The target is L-threonylcarbamoyladenylate synthase from Bacteroidota, or possibly a single domain of that enzyme.

Target sequence: MKNFENDITNSINVLQQGGIILYPTDTIWGIGCDATNASAIKKIYHLKNREEKKSMIILLAREGDIKNYVLNPSKKIIDYTAQQTKPTTAIFQNAINLPAELINSDGSIAIRIVKDEFCQMLLKRLQGPLVSTSANISGDASPQNFKVISTKIKNGVDYIVQHRQDDLQIFQPSSIIKLNDREEIEKIR

Starting design, a 63-residue minibinder: RLTAEEVFSKIIQATKRVLARRPSPEAMRLFREGRRSYLEYARTGDERHYRRMEEVYRALERL

All structures and binding effects described here are computed predictions, and none was measured.

Trial 1 made the edit F31W in the second helix of the starting design, which served as the first working design. The binder's F31 had packed against L71, N94 and I96, all in loops of the target. Modelled in complex with the target, the variant was seemingly a weaker binder. It could not be placed with confidence, so no contacts could be assigned to W31. Tryptophan keeps the aromatic character of phenylalanine but adds a second ring, and the space among these target residues may have been too confined for it.

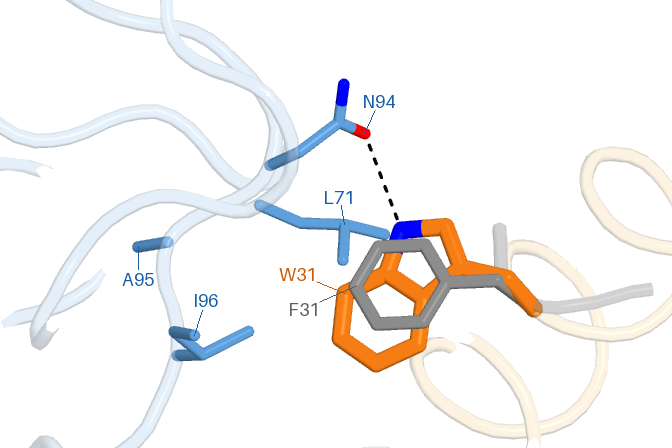
F31W beside the target's L71, N94, A95 and I96, with the old side chain in gray, the new one in orange and the target's residues in blue. In every panel, a dashed line is a polar contact in that particular model; the description keeps to bonds found in a majority of the models.

Trial 2 introduced R43K farther along the second helix, where the arginine had only grazed the target's S105. Relative to the working design, the variant was predicted to be an equivalent binder, and the edit was not kept. K43 made no lasting contact with the target. The exchange preserved a long, positively charged side chain at the margin of the interface, where there was probably little to lose.

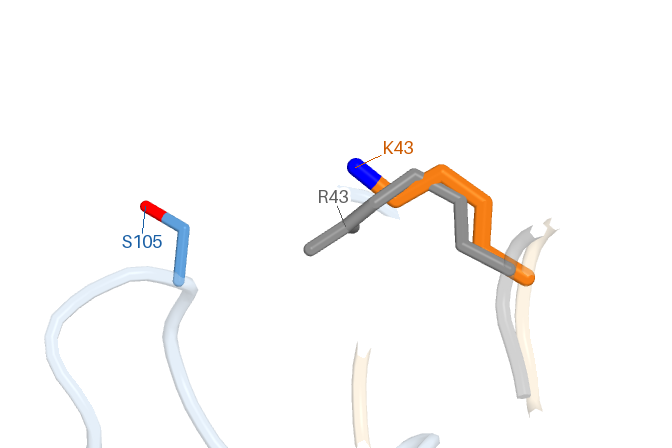
R43K and the target's S105.

Trial 3 tested M28N. The methionine, early in the second helix, had rested against the target's L71. The variant was predicted to associate with the target far less readily than the working design, and no reliable binding arrangement emerged. Methionine is flexible and largely nonpolar, able to mould itself around the branched end of a leucine. Asparagine is shorter and ends in an amide that seeks hydrogen bonds, which a leucine side chain cannot supply, so it was probably a poor partner for L71.

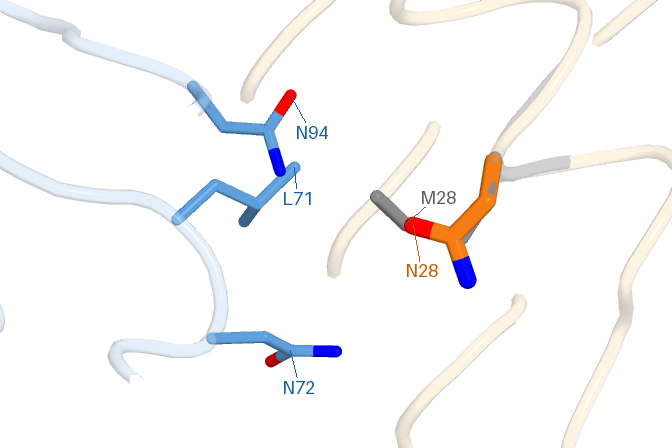
M28N, superimposed on the earlier design's pose, with the target's L71, N72 and N94.

Trial 4 combined Y38S and L39M in the second helix. Both original residues had lain against the target's A100, and L39 had also reached I103. According to the model, the pair probably left recognition of the target intact, and the working design stayed as it was. S38 had no steady partner, while M39 merely brushed I103, N104 and S105. Elsewhere, the binder's T15 came to pack against L71 and its M28 against N94, and its R35 traded a hydrogen bond with N94 for one with the backbone of A95. These adjustments may have offset the packing lost at A100, although the effects of the two edits could not be separated.

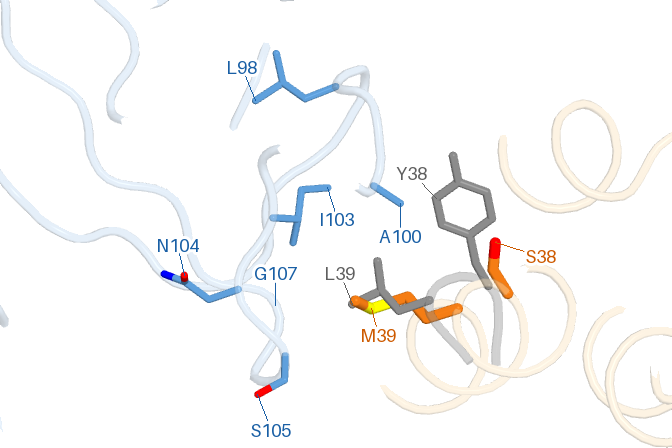
Y38S and L39M with the target's L98, A100, I103, N104, S105 and G107.

Trial 5 made Y38L alone, again replacing the tyrosine that lay against the target's A100. The variant's affinity was estimated to be lower than that of the working design, and its position on the target was uncertain. A branched leucine might fit against A100 less well than a flat ring. Yet serine had been tolerated here alongside L39M, so a ring was not indispensable, and the contacts did not settle why leucine fared worse.

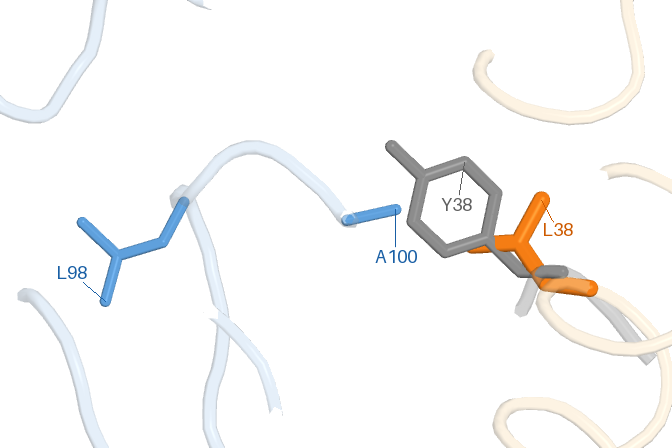
Y38L near the target's L98 and A100.

Trial 6 paired I12W in the first helix with Y38F in the second. I12 had packed against the target's I96, and Y38 against A100. In the modelled complex, the variant appeared to be a stronger binder, and it became the working design with both edits. W12 retained the contact with I96 and extended to N97, F38 remained against A100, and the binder's T15 gained packing against L71. The broad indole of tryptophan could plausibly cover more of the target's loop than isoleucine had, while phenylalanine preserved the tyrosine ring without its hydroxyl. This trial alone could not apportion the gain between them.

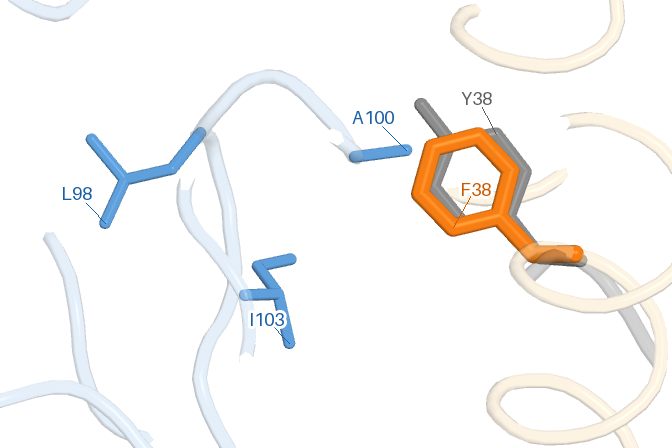
Y38F, one of the trial's two edits, with the target's L98, A100 and I103.

Trial 7 introduced K16L in the first helix, where the lysine had lain against the target's L71. Compared with the working design, the edit was predicted to give a better binder, and it was carried forward. L16 packed against the same residue. The partner was thus unchanged, and the likely difference was chemical. Lysine can offer its methylene chain to a hydrophobic surface, but it brings a charged tip that needs to stay hydrated. Leucine offers a compact hydrocarbon surface without that requirement.

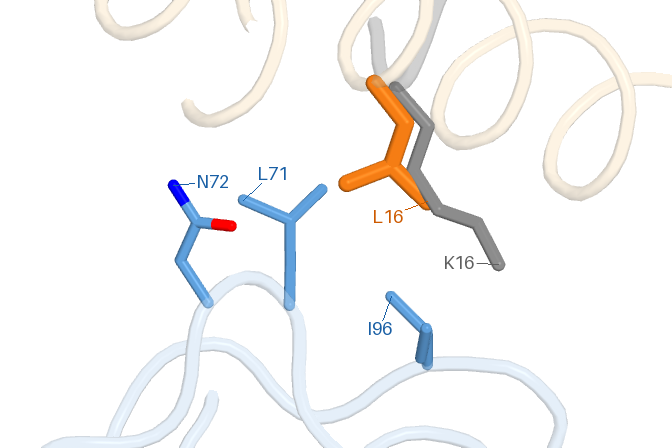
K16L with the target's L71, N72 and I96.

Trial 8 made W12I, restoring the original residue in place of the tryptophan that spanned the target's I96 and N97. The variant was predicted to associate much less readily than the working design, so W12 stayed. I12 still met I96 but did not reach N97, and the packing of the binder's T15 against L71 disappeared. Because F38 and L16 remained in place, this reversal isolated the value of the tryptophan. It apparently contributed both through its own wider contact and by helping to seat the neighbouring turn of the helix against L71.

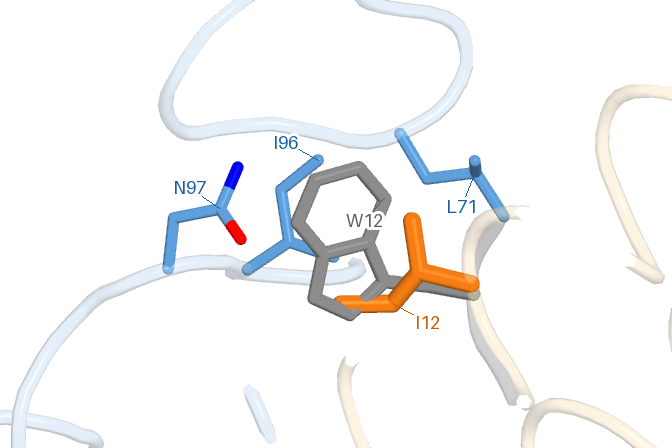
W12I with the target's L71, I96 and N97.

Trial 9 tested F31S, replacing the ring that sat among the target's L71, N94 and I96. The model indicated that the edit probably impaired recognition severely, and it gave no dependable placement for the binder. A small, polar serine would leave most of the ring's space empty and offer little to the target's leucine and isoleucine. Taken with F31W, the result suggested that this site was sensitive to size in both directions.

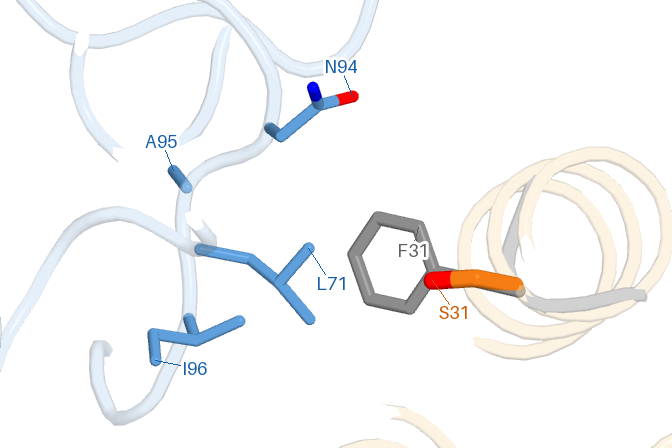
F31S, overlaid on the earlier design's pose, with the target's L71, N94, A95 and I96.

Trial 10 returned to M28N, now in a design carrying W12, L16 and F38. The methionine still rested against the target's L71. The variant's estimated affinity was far below that of the working design, and once more the bound arrangement could not be established. The intervening edits had not made M28 dispensable, which supported the inference that L71 needed nonpolar cover from the second helix as well as the first.

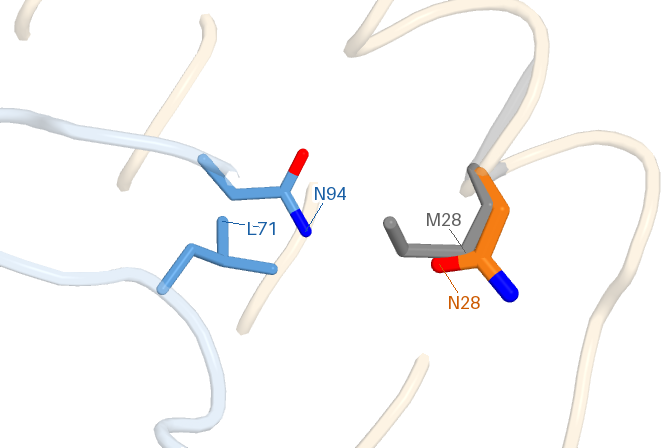
M28N, laid onto the earlier design's pose, with the target's L71 and N94.

Trial 11 combined F8M in the first helix with L39I in the second. F8 had lightly touched the target's A95 and I96, while L39 had packed against A100 and I103. Modelled with the target, the variant was seemingly a much weaker binder, and neither new side chain could be located reliably at the interface. Both edits conserved hydrophobicity but altered shape. Methionine lacks the rigid face of a ring, and isoleucine branches closer to the backbone than leucine, which changes its reach and suits a helix less well. Either change, or both, could have been responsible.

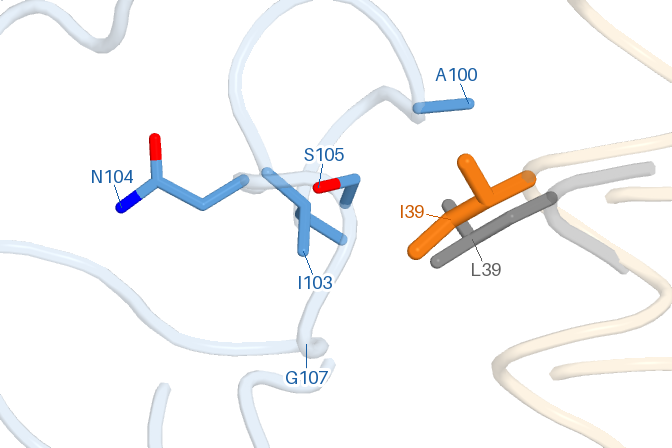
L39I, one of the trial's two edits, with the target's A100, I103, N104, S105 and G107.

Trial 12 made L16A and L39Q together. L16 had covered part of the target's L71, and L39 had lain against A100 and I103. Relative to the working design, the pair was predicted to make a far poorer binder, with no well-defined position on the target. Alanine would withdraw most of the side chain from L71, while glutamine would bring a polar amide to a nonpolar patch. Hydrophobic packing may therefore have suffered on both helices, though the share of each edit remained unknown.

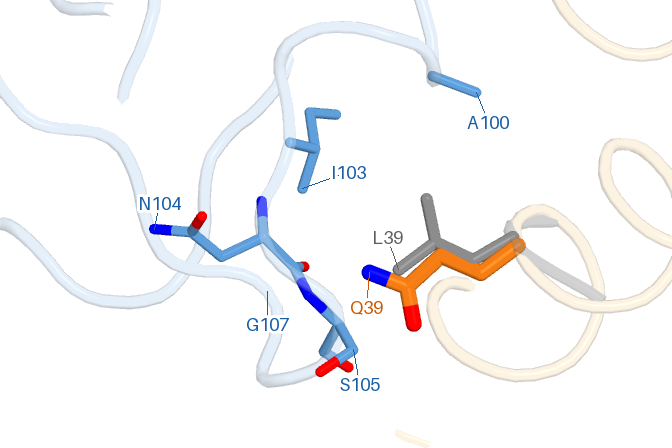
L39Q from this pair of edits, superimposed on the earlier design's pose, with the target's A100, I103, N104, S105 and G107.

Trial 13 introduced L19Q late in the first helix, where the leucine had made only glancing contact with the target's L71 and N72. The variant was computed to associate far less readily than the working design. Q19 still brushed N72 but no longer touched L71, and the binder shifted on the target. The loss of so light a contact hardly explained so large an effect. L19 may have sheltered the edge of the hydrophobic cluster around L71, or helped to hold the binder's own helices in position.

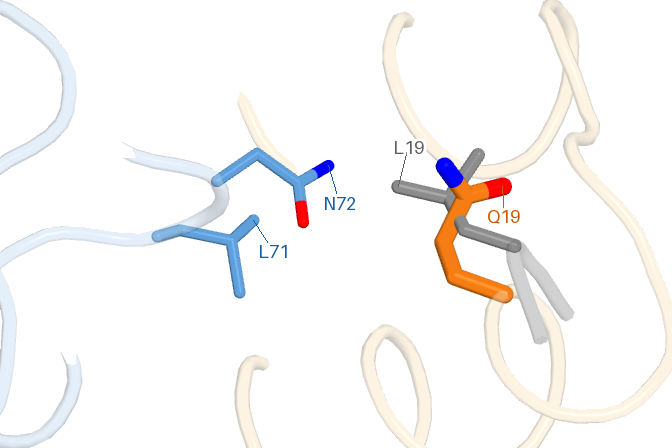
L19Q with the target's L71 and N72.

Trial 14 tested F31V at the site bordered by the target's L71, N94 and I96, all of which the phenylalanine had contacted. By the model's estimate, the edit probably impaired recognition greatly, and the complex had no convincing arrangement. Unlike serine, valine is hydrophobic, so nonpolar character alone seemed insufficient here. Its short, branched side chain presumably could not bridge the target's loops as the phenyl ring did.

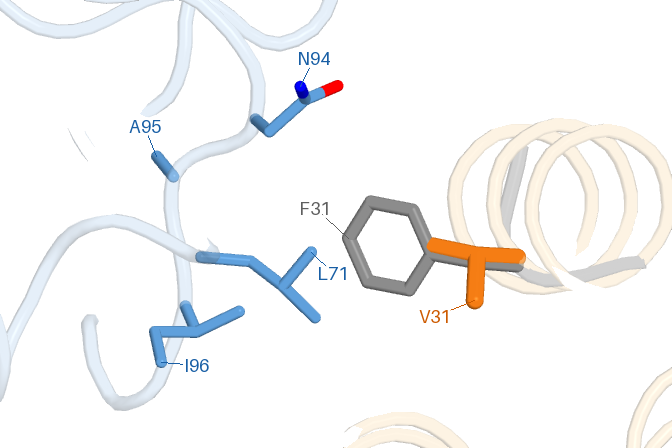
F31V, overlaid on the earlier design's pose, with the target's L71, N94, A95 and I96.

Trial 15 made R35Q in the middle of the second helix. The arginine had formed a hydrogen bond with the target's N94 and packed against G107. The variant's affinity was estimated to be much higher than that of the working design, which it replaced. Q35 kept the packing against G107 and formed hydrogen bonds with the backbone of A95 and G107, while the binder's F8 settled more firmly against I96. A glutamine amide can both donate and accept hydrogen bonds, making it a good match for exposed loop backbone. Being shorter than arginine and uncharged, it may also have let the binder sit more snugly.

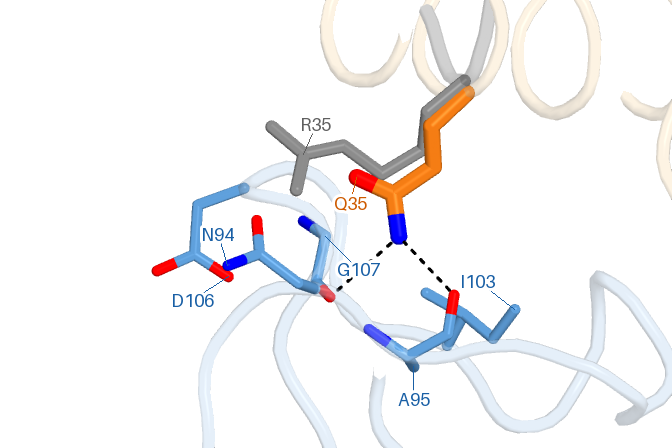
R35Q with the target's N94, A95, I103, D106 and G107.

Trial 16 introduced F8L, replacing the first-helix ring that now packed against the target's I96. In the modelled complex, the variant appeared to be a far weaker binder and could not be positioned with any certainty. Leucine is hydrophobic but has less reach than phenylalanine and no flat face, so it may have left I96 poorly covered. This single edit also made it plausible that F8M had contributed to the result of trial 11, without clearing L39I.

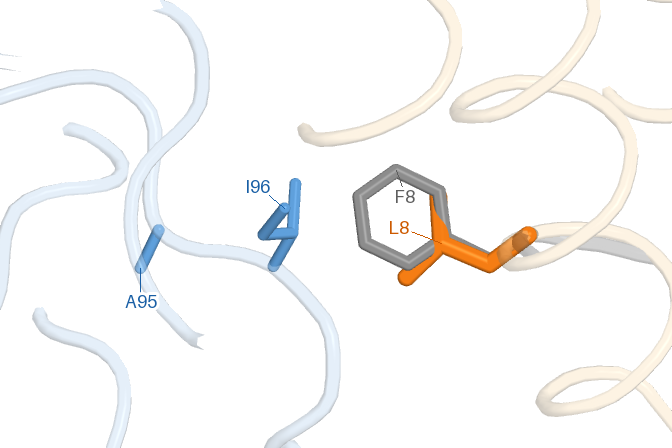
F8L, laid onto the earlier design's pose, with the target's A95 and I96.

Trial 17 combined F31I and Q35K in the second helix. F31 had packed among the target's L71, N94 and I96, and Q35 had hydrogen-bonded to the backbone of A95 and G107 while resting against the latter. Against the working design, the variant was predicted to be a much poorer binder, and no trustworthy placement was found. Isoleucine, like valine, would lack the shape of the ring. Lysine would restore a positive charge and, unlike glutamine, could not accept a hydrogen bond. Both were plausible liabilities, but the trial did not distinguish them.

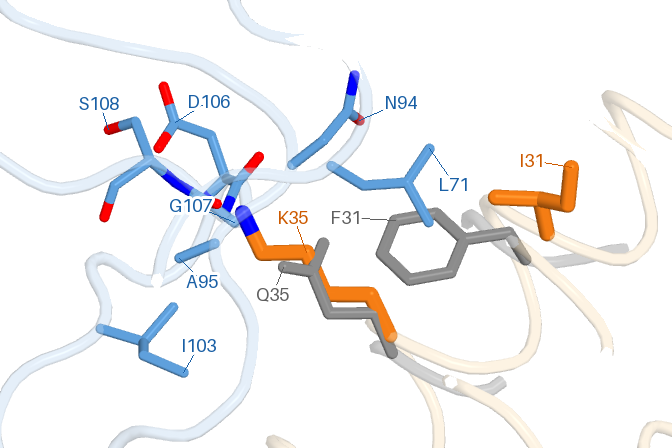
F31I and Q35K, superimposed on the earlier design's pose, with the target's L71, N94, A95, I103, D106, G107 and S108.

The best design overall was the one from trial 15, carrying I12W, K16L, R35Q and Y38F. It was predicted to bind far better than the starting design, and its interface was modelled with confidence.

Final design: RLTAEEVFSKIWQATLRVLARRPSPEAMRLFREGQRSFLEYARTGDERHYRRMEEVYRALERL

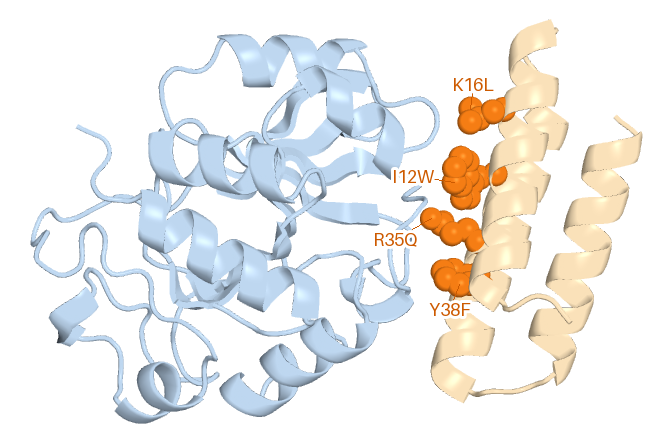
The whole final complex, with the target in pale blue, the binder in pale orange and the side chains that differ from the start as orange spheres.

The predictions favored a binder that covered the target's L71 and I96 with closely fitted hydrophobic side chains. On the binder, F31 bridged these residues and was preferred to every larger, smaller or branched replacement tried. Around I96, the favored residues were aromatic: phenylalanine at position 8, and tryptophan at position 12, which also reached N97. Around L71, they were leucine at position 16 and methionine at position 28, with T15 packing alongside and L19 at the edge. The favored polar anchor was glutamine at position 35, hydrogen-bonded to the target's backbone at A95 and G107.

The binder's F38 and L39 covered the target's A100, with L39 extending to I103, but their individual requirements were less certain, and position 43 seemed to matter little. The predictions argued against polar or charged side chains at positions 16, 19 and 28, against smaller residues at 8, 12 and 31, and against a long cationic side chain at 35. They also cautioned against treating hydrophobic residues as interchangeable, since on this target shape appeared to matter as much as nonpolar character.